Side-chain swaps in a minibinder against ATP synthase subunit delta

The binder covers a mostly helical surface of ATP synthase subunit delta from Flavobacteriales, where hydrophobic side chains lie among serines and charged residues. It is a 63-residue minibinder that meets this surface with two helices.

Target sequence: MATPRAAIRYAKSLFSLAEEKGAIDNMEKDIRLLNDAVQGSDDLELLLKSPVIKADAKESILVKIFEGKIESLTLEFIKILVRKGRESILPAIVDEALNLVRQQRNVRVAEVKTAVPMDDDLRSRVSAALKNLHDGEVELKETVAPELLGGFQLLMDNRMIDASIKRELELLRRQITDHDYEPEF

Starting binder: SVVANRLRFEAAMMEFLNHVDEPIEVGEPDEDLDREYERLVKKVLRAFGRYEANMKAAAEANQ

Backbone model:
């Protein structure tokens, strides 16, 4: 079944709430529980798609099933979907939210290049830089690149932090050249 | 009160999801819509935080 555009927007909205709260782990637990329930119960799927069950009744049933089992934030999200008449796409919303969590949680491979093999001090600096780049788990591939002269480069996907001595010397060289050539103001 | 904070949380979530439900206009990014989205995310979480704190305080008072 093709994912409706509305389901993608709702999934992103739930993810945005969890991300801002710093509670993606809790959202994942809720989303997996919801997915299991929807996939494992024909009756629940029929409830969500029924045109004859009133919204009040759908809401009451969903609260009874999930209250105390999922976070109040997630439960309120679902209740509002019912009030808006969007509950029929809840399975698609949950599926897309799982895709977003999987993207966040994929072990990202980051290449770290250093001029010499890393010591404990450099590992600490690299770890701090990684936390600024990505909140999730990262697998490091270490490469020794003597041309850096010192410091490190981190590359993960399309993002790079260059904290090498080579970079600092390049910036200094440009400053000397620009000072002689282009007055700034 | 707990009832007032629950209603504020519900209202904030409804406002946020009504914004999410609005059709996206074709073309360039809309900075006003992005700003409103971010504002509403924070509004929901502020309202949720107050509601959650009230529920925790009410549960402790019943002990």
């Amino acid at each position: 079944m093709a994912t409706p555009r509305a389901a993608i927007r709702y999934a992103k909205s739930l993810f945005s709430l969890a991300e801002e709260k710093g509670a993606i782990d809790n959202m994942e637990k809720d989303i997996r529980l919801l997915n299991d329930a929807v996939q494992g119960s024909d009756d629940l799927e029929l409830l969500l798609k029924s045109p004859v069950i009133k919204a009040d009744a759908k809401e009451s049933i969903l609260v009874k099933i999930f209250e105390g089992k999922i976070e109040s934030l997630t439960l309120e999200f679902i209740k509002i979907l019912v009030r808006k008449g969007r509950e029929s796409i809840l399975p698609a919303i949950v599926d897309e939210a799982l895709n977003l969590v999987r993207q966040q949680r994929n072990v990202r491979v980051a290449e770290v290049k250093t001029a010499v093999p890393m010591d404990d001090d450099l590992r600490s600096r690299v770890s701090a830089a990684l936390k600024n780049l990505h909140d999730g788990e990262v697998e490091l591939k270490e490469t020794v690149a003597p041309e850096l002269l010192g410091g490190f480069q981190l590359l993960m996907d399309n993002r790079m932090i260059d904290a090498s001595i080579k970079r600092e010397l390049e910036l200094l060289r440009r400053q000397i050249t620009d000072h002689d050539y282009e007055p700034e103001f | 009160s707990v009832v007032a904070n629950r209603l504020r949380f519900e209202a904030a979530m409804m406002e946020f999801l009504n914004h999410v439900d609005e059709p996206i206009e074709v073309g360039e990014p809309d900075e006003d819509l992005d700003r409103e989205y971010e504002r509403l995310v924070k509004k929901v979480l502020r309202a949720f935080g107050r509601y959650e704190a009230n529920m925790k305080a009410a549960a402790e008072a019943n002990q």

Every structure and every effect on binding described here is computed, not measured.

Does histidine in place of Phe48, on the binder's second helix, affect binding to the target?

Result: It seems to: predicted binding improves over the start. Phenylalanine rests against target Lys21, Ser72 and Leu73. Histidine keeps the leucine contact and hydrogen-bonds to Ser72, as binder Glu52 now does too. A ring with polar atoms may better suit this partly polar spot. The swap is kept.

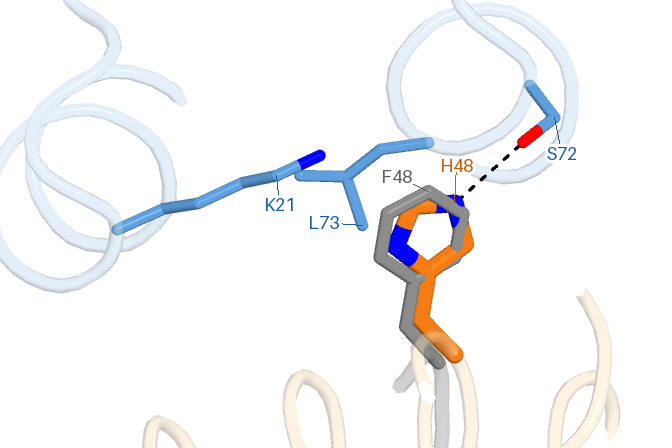
Histidine (orange) in place of Phe48 (gray), with target Lys21, Ser72 and Leu73 in blue. Dashes in these pictures mark polar contacts in a single prediction; the description keeps to bonds found in a majority of the models.

With aspartate in place of Asn18, phenylalanine in place of Tyr37 and arginine in place of His48, is the binder worse than the best design so far?

Result: Yes, it is predicted to bind worse. On the first helix, aspartate turns a hydrogen bond with target Lys84 into a salt bridge. On the second, phenylalanine loses the hydrogen bond to target Ser16, and arginine only grazes target Ser72 and Leu73. These losses may outweigh the gain, though no single swap can be blamed.

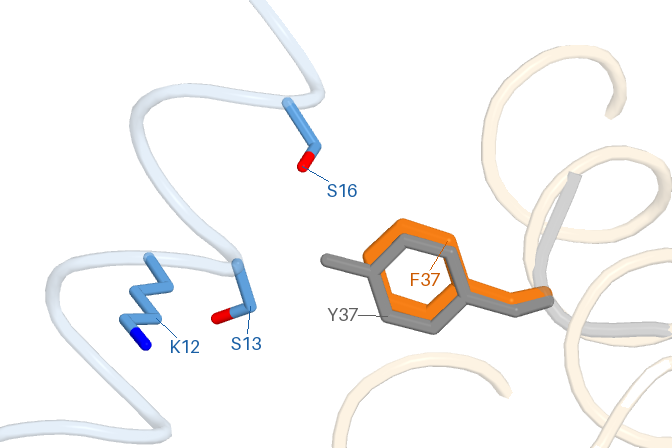
Phenylalanine in place of Tyr37, beside target Lys12, Ser13 and Ser16.

Would valine in place of Tyr37, by itself, hurt how the binder sticks?

Result: Yes, it is predicted to hurt. Tyrosine lies against target Ser16 and hydrogen-bonds to it, whereas valine makes no lasting contact. It is probably too short, and it has no hydroxyl. Tyrosine stays.

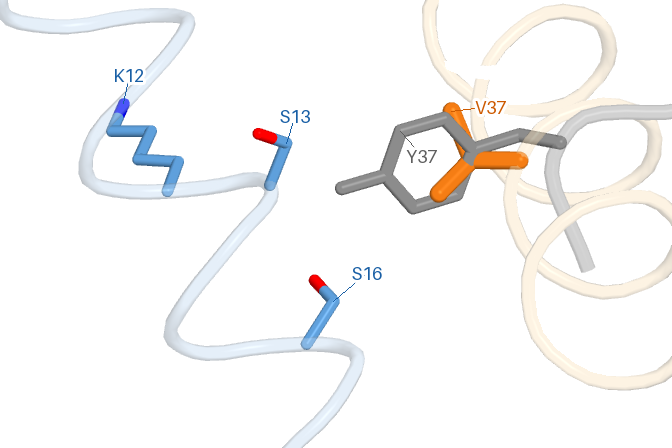
Valine in place of Tyr37, with target Lys12, Ser13 and Ser16.

Does the variant with methionine in place of Pro23 bind more tightly or more loosely than the best design so far?

Result: More tightly, by prediction. Proline, on the first helix, has no stable contact with the target, while methionine reaches target Arg9. Binder Ile24 also gains contact with target Ala6 and Arg9, although binder Val20 loses its backbone hydrogen bond to that arginine. The added packing may explain the gain, as may removing a proline from a helix. Methionine is carried forward.

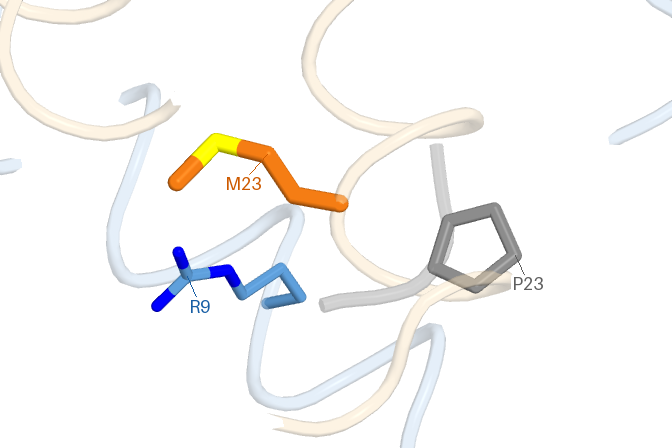
Methionine in place of Pro23, beside target Arg9.

Do serine in place of Phe9, tyrosine in place of Phe16 and alanine in place of Asn54 together affect the binder's hold?

Result: They seem to: computed binding improves. On the first helix, serine trades packing against target Leu73 and Glu76 for a hydrogen bond to Glu76. Tyrosine keeps the ring's contacts with target Ser13 and Leu17 and adds a hydrogen bond to the Ser13 backbone. Position 54, on the second helix, makes no lasting contact either way. The new bonds are plausible reasons, but the credit belongs to the set, and all three swaps are kept.

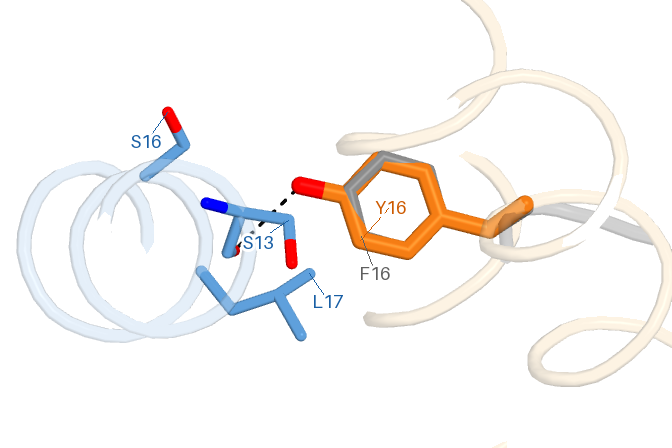
Tyrosine in place of Phe16, with target Ser13, Ser16 and Leu17.

Is the binder worse than the best design so far with leucine in place of Val44?

Result: Yes, it is predicted to bind far worse. Valine, on the second helix, sits against target Leu17. With leucine the binder cannot be placed reliably, so there are no new contacts to read. The space may be too tight for a longer side chain.

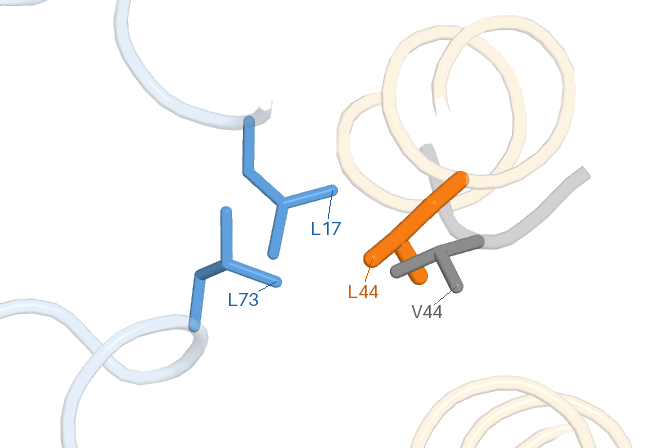
Leucine in place of Val44, overlaid on the earlier design's pose, with target Leu17 and Leu73.

Would glutamate in place of Val20, on the binder's first helix, hurt binding?

Result: Yes, it is expected to hurt. Glutamate retains valine's contacts with target Arg9 and Tyr10, adding a salt bridge to Arg9 and a hydrogen bond to target Ser13, while binder Tyr37 loses touch with that serine. The contacts do not readily explain the decline. Perhaps partly burying a charge costs more than the new bonds repay.

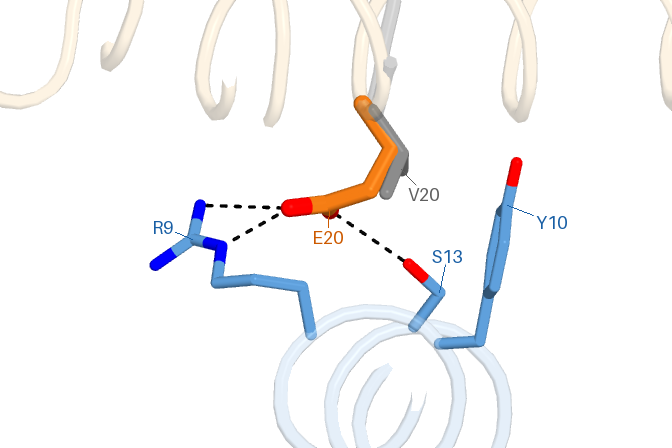
Glutamate in place of Val20, among target Arg9, Tyr10 and Ser13.

With arginine in place of Val41, does the binder hold more tightly or more loosely than the best design so far?

Result: Neither; it is predicted to bind about as well. Valine, on the second helix, touches target Ser16 and Glu20. Arginine hydrogen-bonds to the serine, forms a salt bridge with the glutamate and touches target Leu17. Binder Tyr37, however, gives up its hydrogen bonds to target Lys12 and Ser16 for one to Ser13, so gains and losses may cancel. Valine stays.

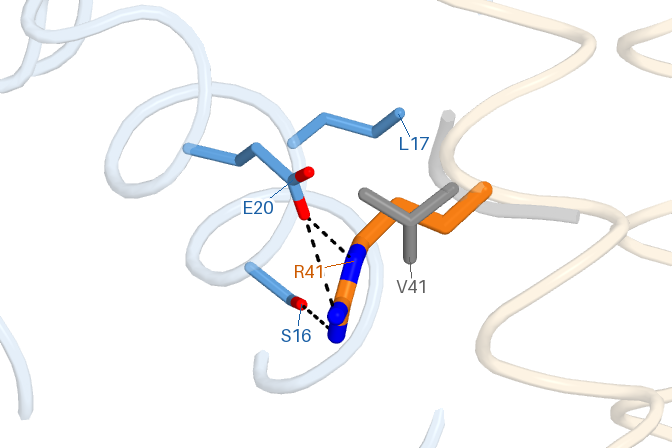
Arginine in place of Val41, with target Ser16, Leu17 and Glu20.

Do serine in place of Tyr16, glutamine in place of Tyr37 and asparagine in place of Leu45 affect how the binder binds?

Result: They seem to: predicted binding weakens sharply. The two tyrosines supply packing and hydrogen bonds around target Ser13, and Leu45, on the second helix, covers target Leu17, Glu20 and Lys21. With smaller polar residues at all three positions, no dependable bound arrangement emerges. Lost packing is a likely cause, but the swaps cannot be judged separately.

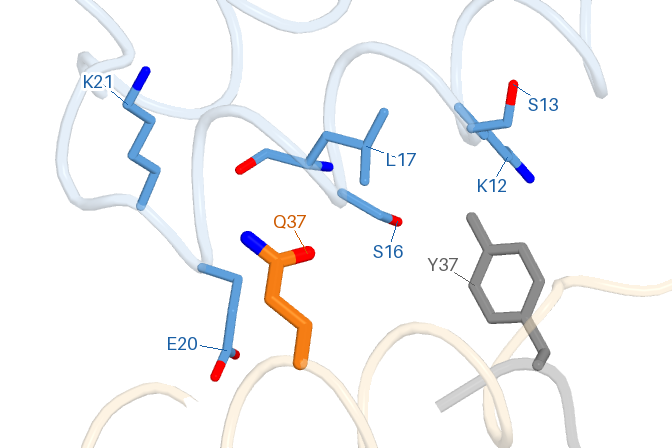
Glutamine in place of Tyr37, overlaid on the earlier design's pose, with target residues including Lys12, Ser13 and Ser16.

Is the binder worse than the best design so far with tryptophan in place of Glu10, aspartate in place of Met14 and aspartate in place of Leu45?

Result: Yes, its modelled binding is far worse. On the first helix, tryptophan spreads over target Glu76, Lys79, Ile80 and Arg83 but forfeits glutamate's salt bridges to Lys79 and Arg83. Methionine lies against target Ile80 and Lys84, whereas binder Asp14 hardly reaches Ile80. Binder Asp45 loses target Leu17 and Lys21 and brings a negative charge near target Glu20. Any of these could contribute.

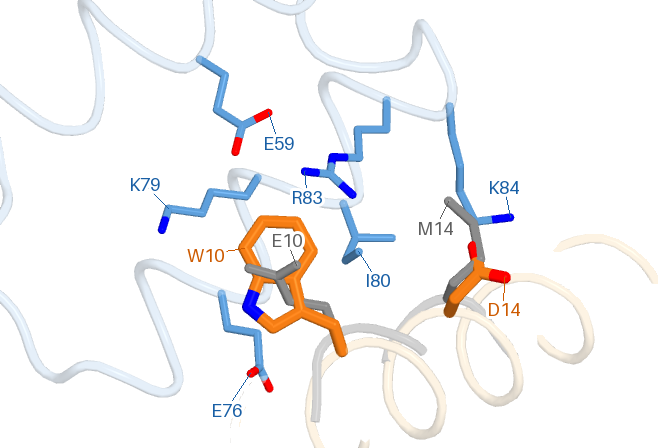
Tryptophan in place of Glu10 and aspartate in place of Met14, with target residues including Glu76, Lys79, Ile80, Arg83 and Lys84.

Would phenylalanine in place of the binder's Leu17 hurt its grip?

Result: No, the prediction shows no real effect. This first-helix leucine nestles among target Tyr10, Phe77, Ile80 and Lys84. Phenylalanine keeps those partners and adds target Ser13, while some neighboring contacts shift. The site seems to accept a larger hydrophobic group without rewarding it, and leucine stays.

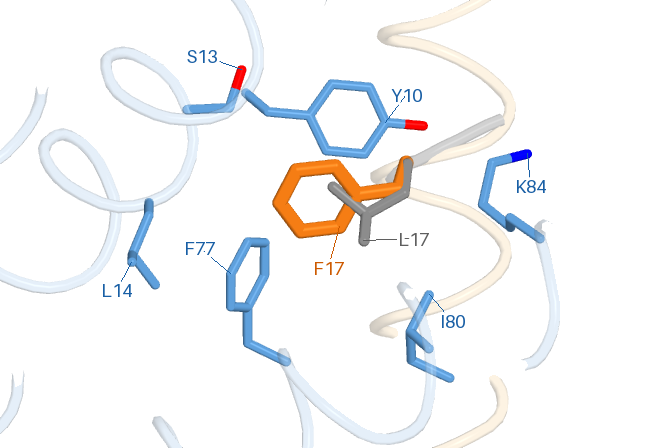
Phenylalanine in place of binder Leu17, with target residues including Tyr10, Phe77, Ile80 and Lys84.

Does a binder with tryptophan in place of Tyr16, isoleucine in place of Leu17 and asparagine in place of Val41 hold more tightly or more loosely?

Result: More loosely than the best design so far, by prediction. Tryptophan reaches target Phe77 but loses the hydrogen bond to the backbone of target Ser13. Isoleucine keeps leucine's partners, and asparagine hydrogen-bonds to target Ser16 while leaving Glu20. Binder Val20 and Met23 both lose target Arg9. The larger ring may be shifting the helix, though its effect is not isolated.

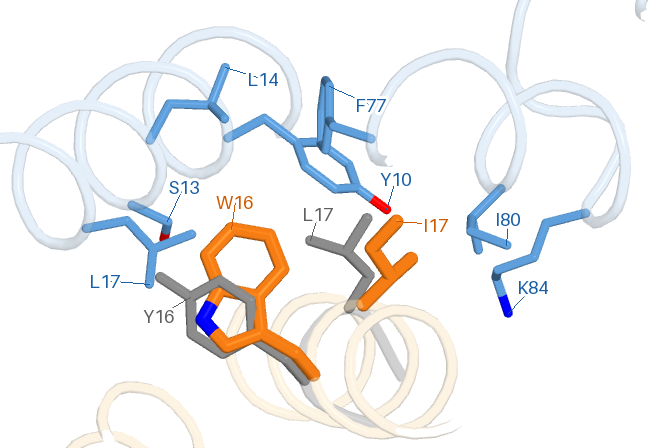
Tryptophan in place of Tyr16 and isoleucine in place of binder Leu17, with target residues including Tyr10, Ser13, Leu17 and Phe77.

Does valine in place of the binder's Leu17 affect binding?

Result: It doesn't appear to; computed binding is about the same. Valine no longer reaches target Tyr10 but still meets Phe77, Ile80 and Lys84, suggesting that this position tolerates a range of hydrophobic sizes. The swap is not adopted.

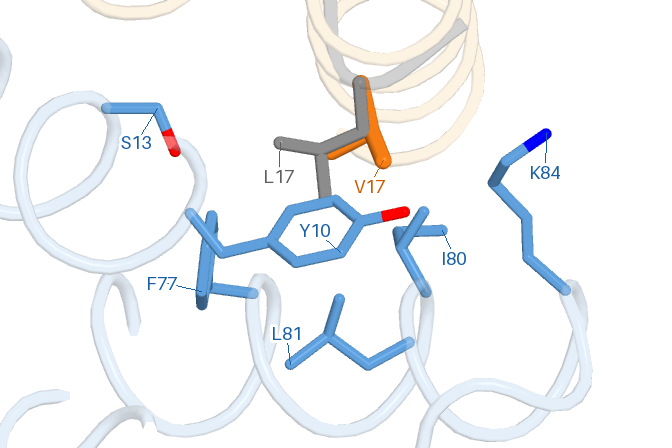
Valine in place of binder Leu17, with target residues including Tyr10, Phe77, Ile80 and Lys84.

Is the binder worse than the best design so far with isoleucine in place of Val41, aspartate in place of Leu45 and glutamine in place of His48?

Result: No, it is predicted to bind about the same. Aspartate again sits near the like charge of target Glu20 and loses target Leu17, but isoleucine picks up that leucine. Glutamine preserves histidine's hydrogen bonds to target Ser72 and the Leu73 backbone and adds one to Glu76. Either these gains offset the aspartate or it costs little to begin with. None of the three is kept.

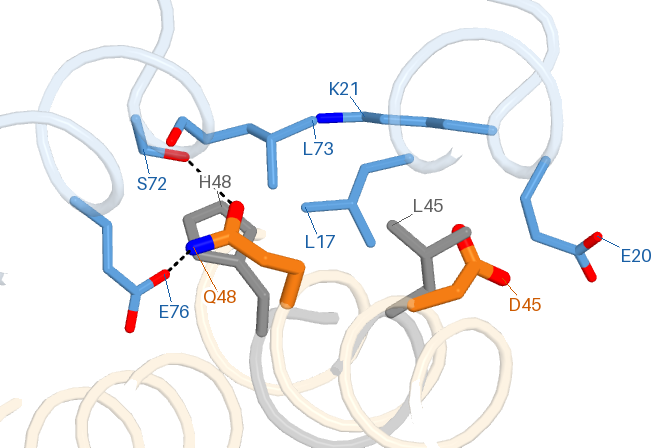
Glutamine in place of His48 and aspartate in place of Leu45, with target residues including Glu20, Ser72, Leu73 and Glu76.

Would phenylalanine in place of Val44 hurt how the binder sticks?

Result: Yes, it is predicted to hurt a great deal. Valine fits against target Leu17, but with phenylalanine the binder's position on the target becomes uncertain, as it does with leucine. Both replacements are hydrophobic and larger, which points to crowding.

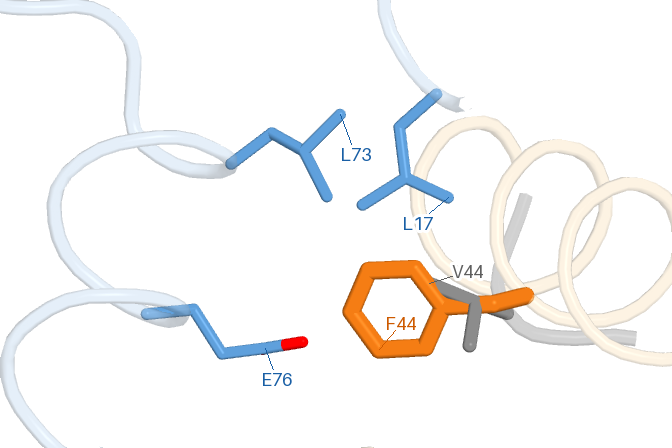
Phenylalanine in place of Val44, overlaid on the earlier design's pose, with target Leu17, Leu73 and Glu76.

The best design overall carries Ser9, Tyr16, Met23, His48 and Ala54. It is predicted to bind far better than the start, and its interface is modelled with confidence.

Final binder: SVVANRLRSEAAMMEYLNHVDEMIEVGEPDEDLDREYERLVKKVLRAHGRYEAAMKAAAEANQ

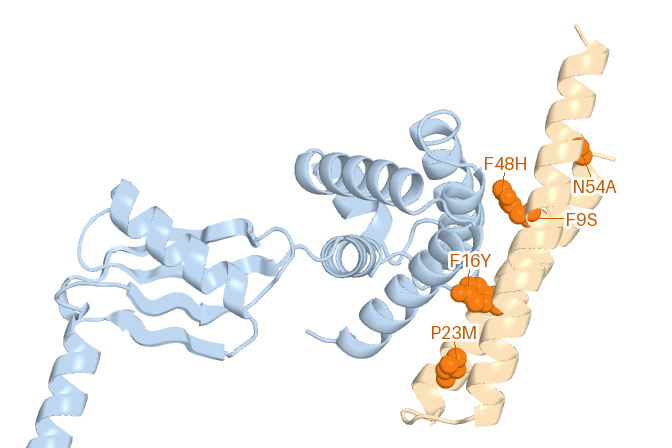
The whole final complex, with the target pale blue, the binder pale orange and side chains that differ from the start as orange spheres.

What does this target want from a binder? The predictions favor a hydrophobic center, with binder Met13, Met14 and Leu17 covering the area around target Phe77 and Ile80. Binder position 17 accepts valine or phenylalanine too, while position 44 favors compact valine against target Leu17. Near target Arg9, they favor uncharged packing from binder Val20 and Met23.

Around that center, the favored design uses rings that both pack and hydrogen-bond: binder Tyr16 and Tyr37 at target Ser13 and Ser16, and binder His48 at target Ser72. Acidic residues meet the basic rim, binder Glu10 pairing with target Lys79 and Arg83, and binder Asp21 with target Lys84 and Arg86, though neither is tested alone. The predictions argue against enlarging binder position 44, shrinking 37, putting glutamate at 20 or stripping several packing residues at once, and they suggest that an extra salt bridge need not bring a gain.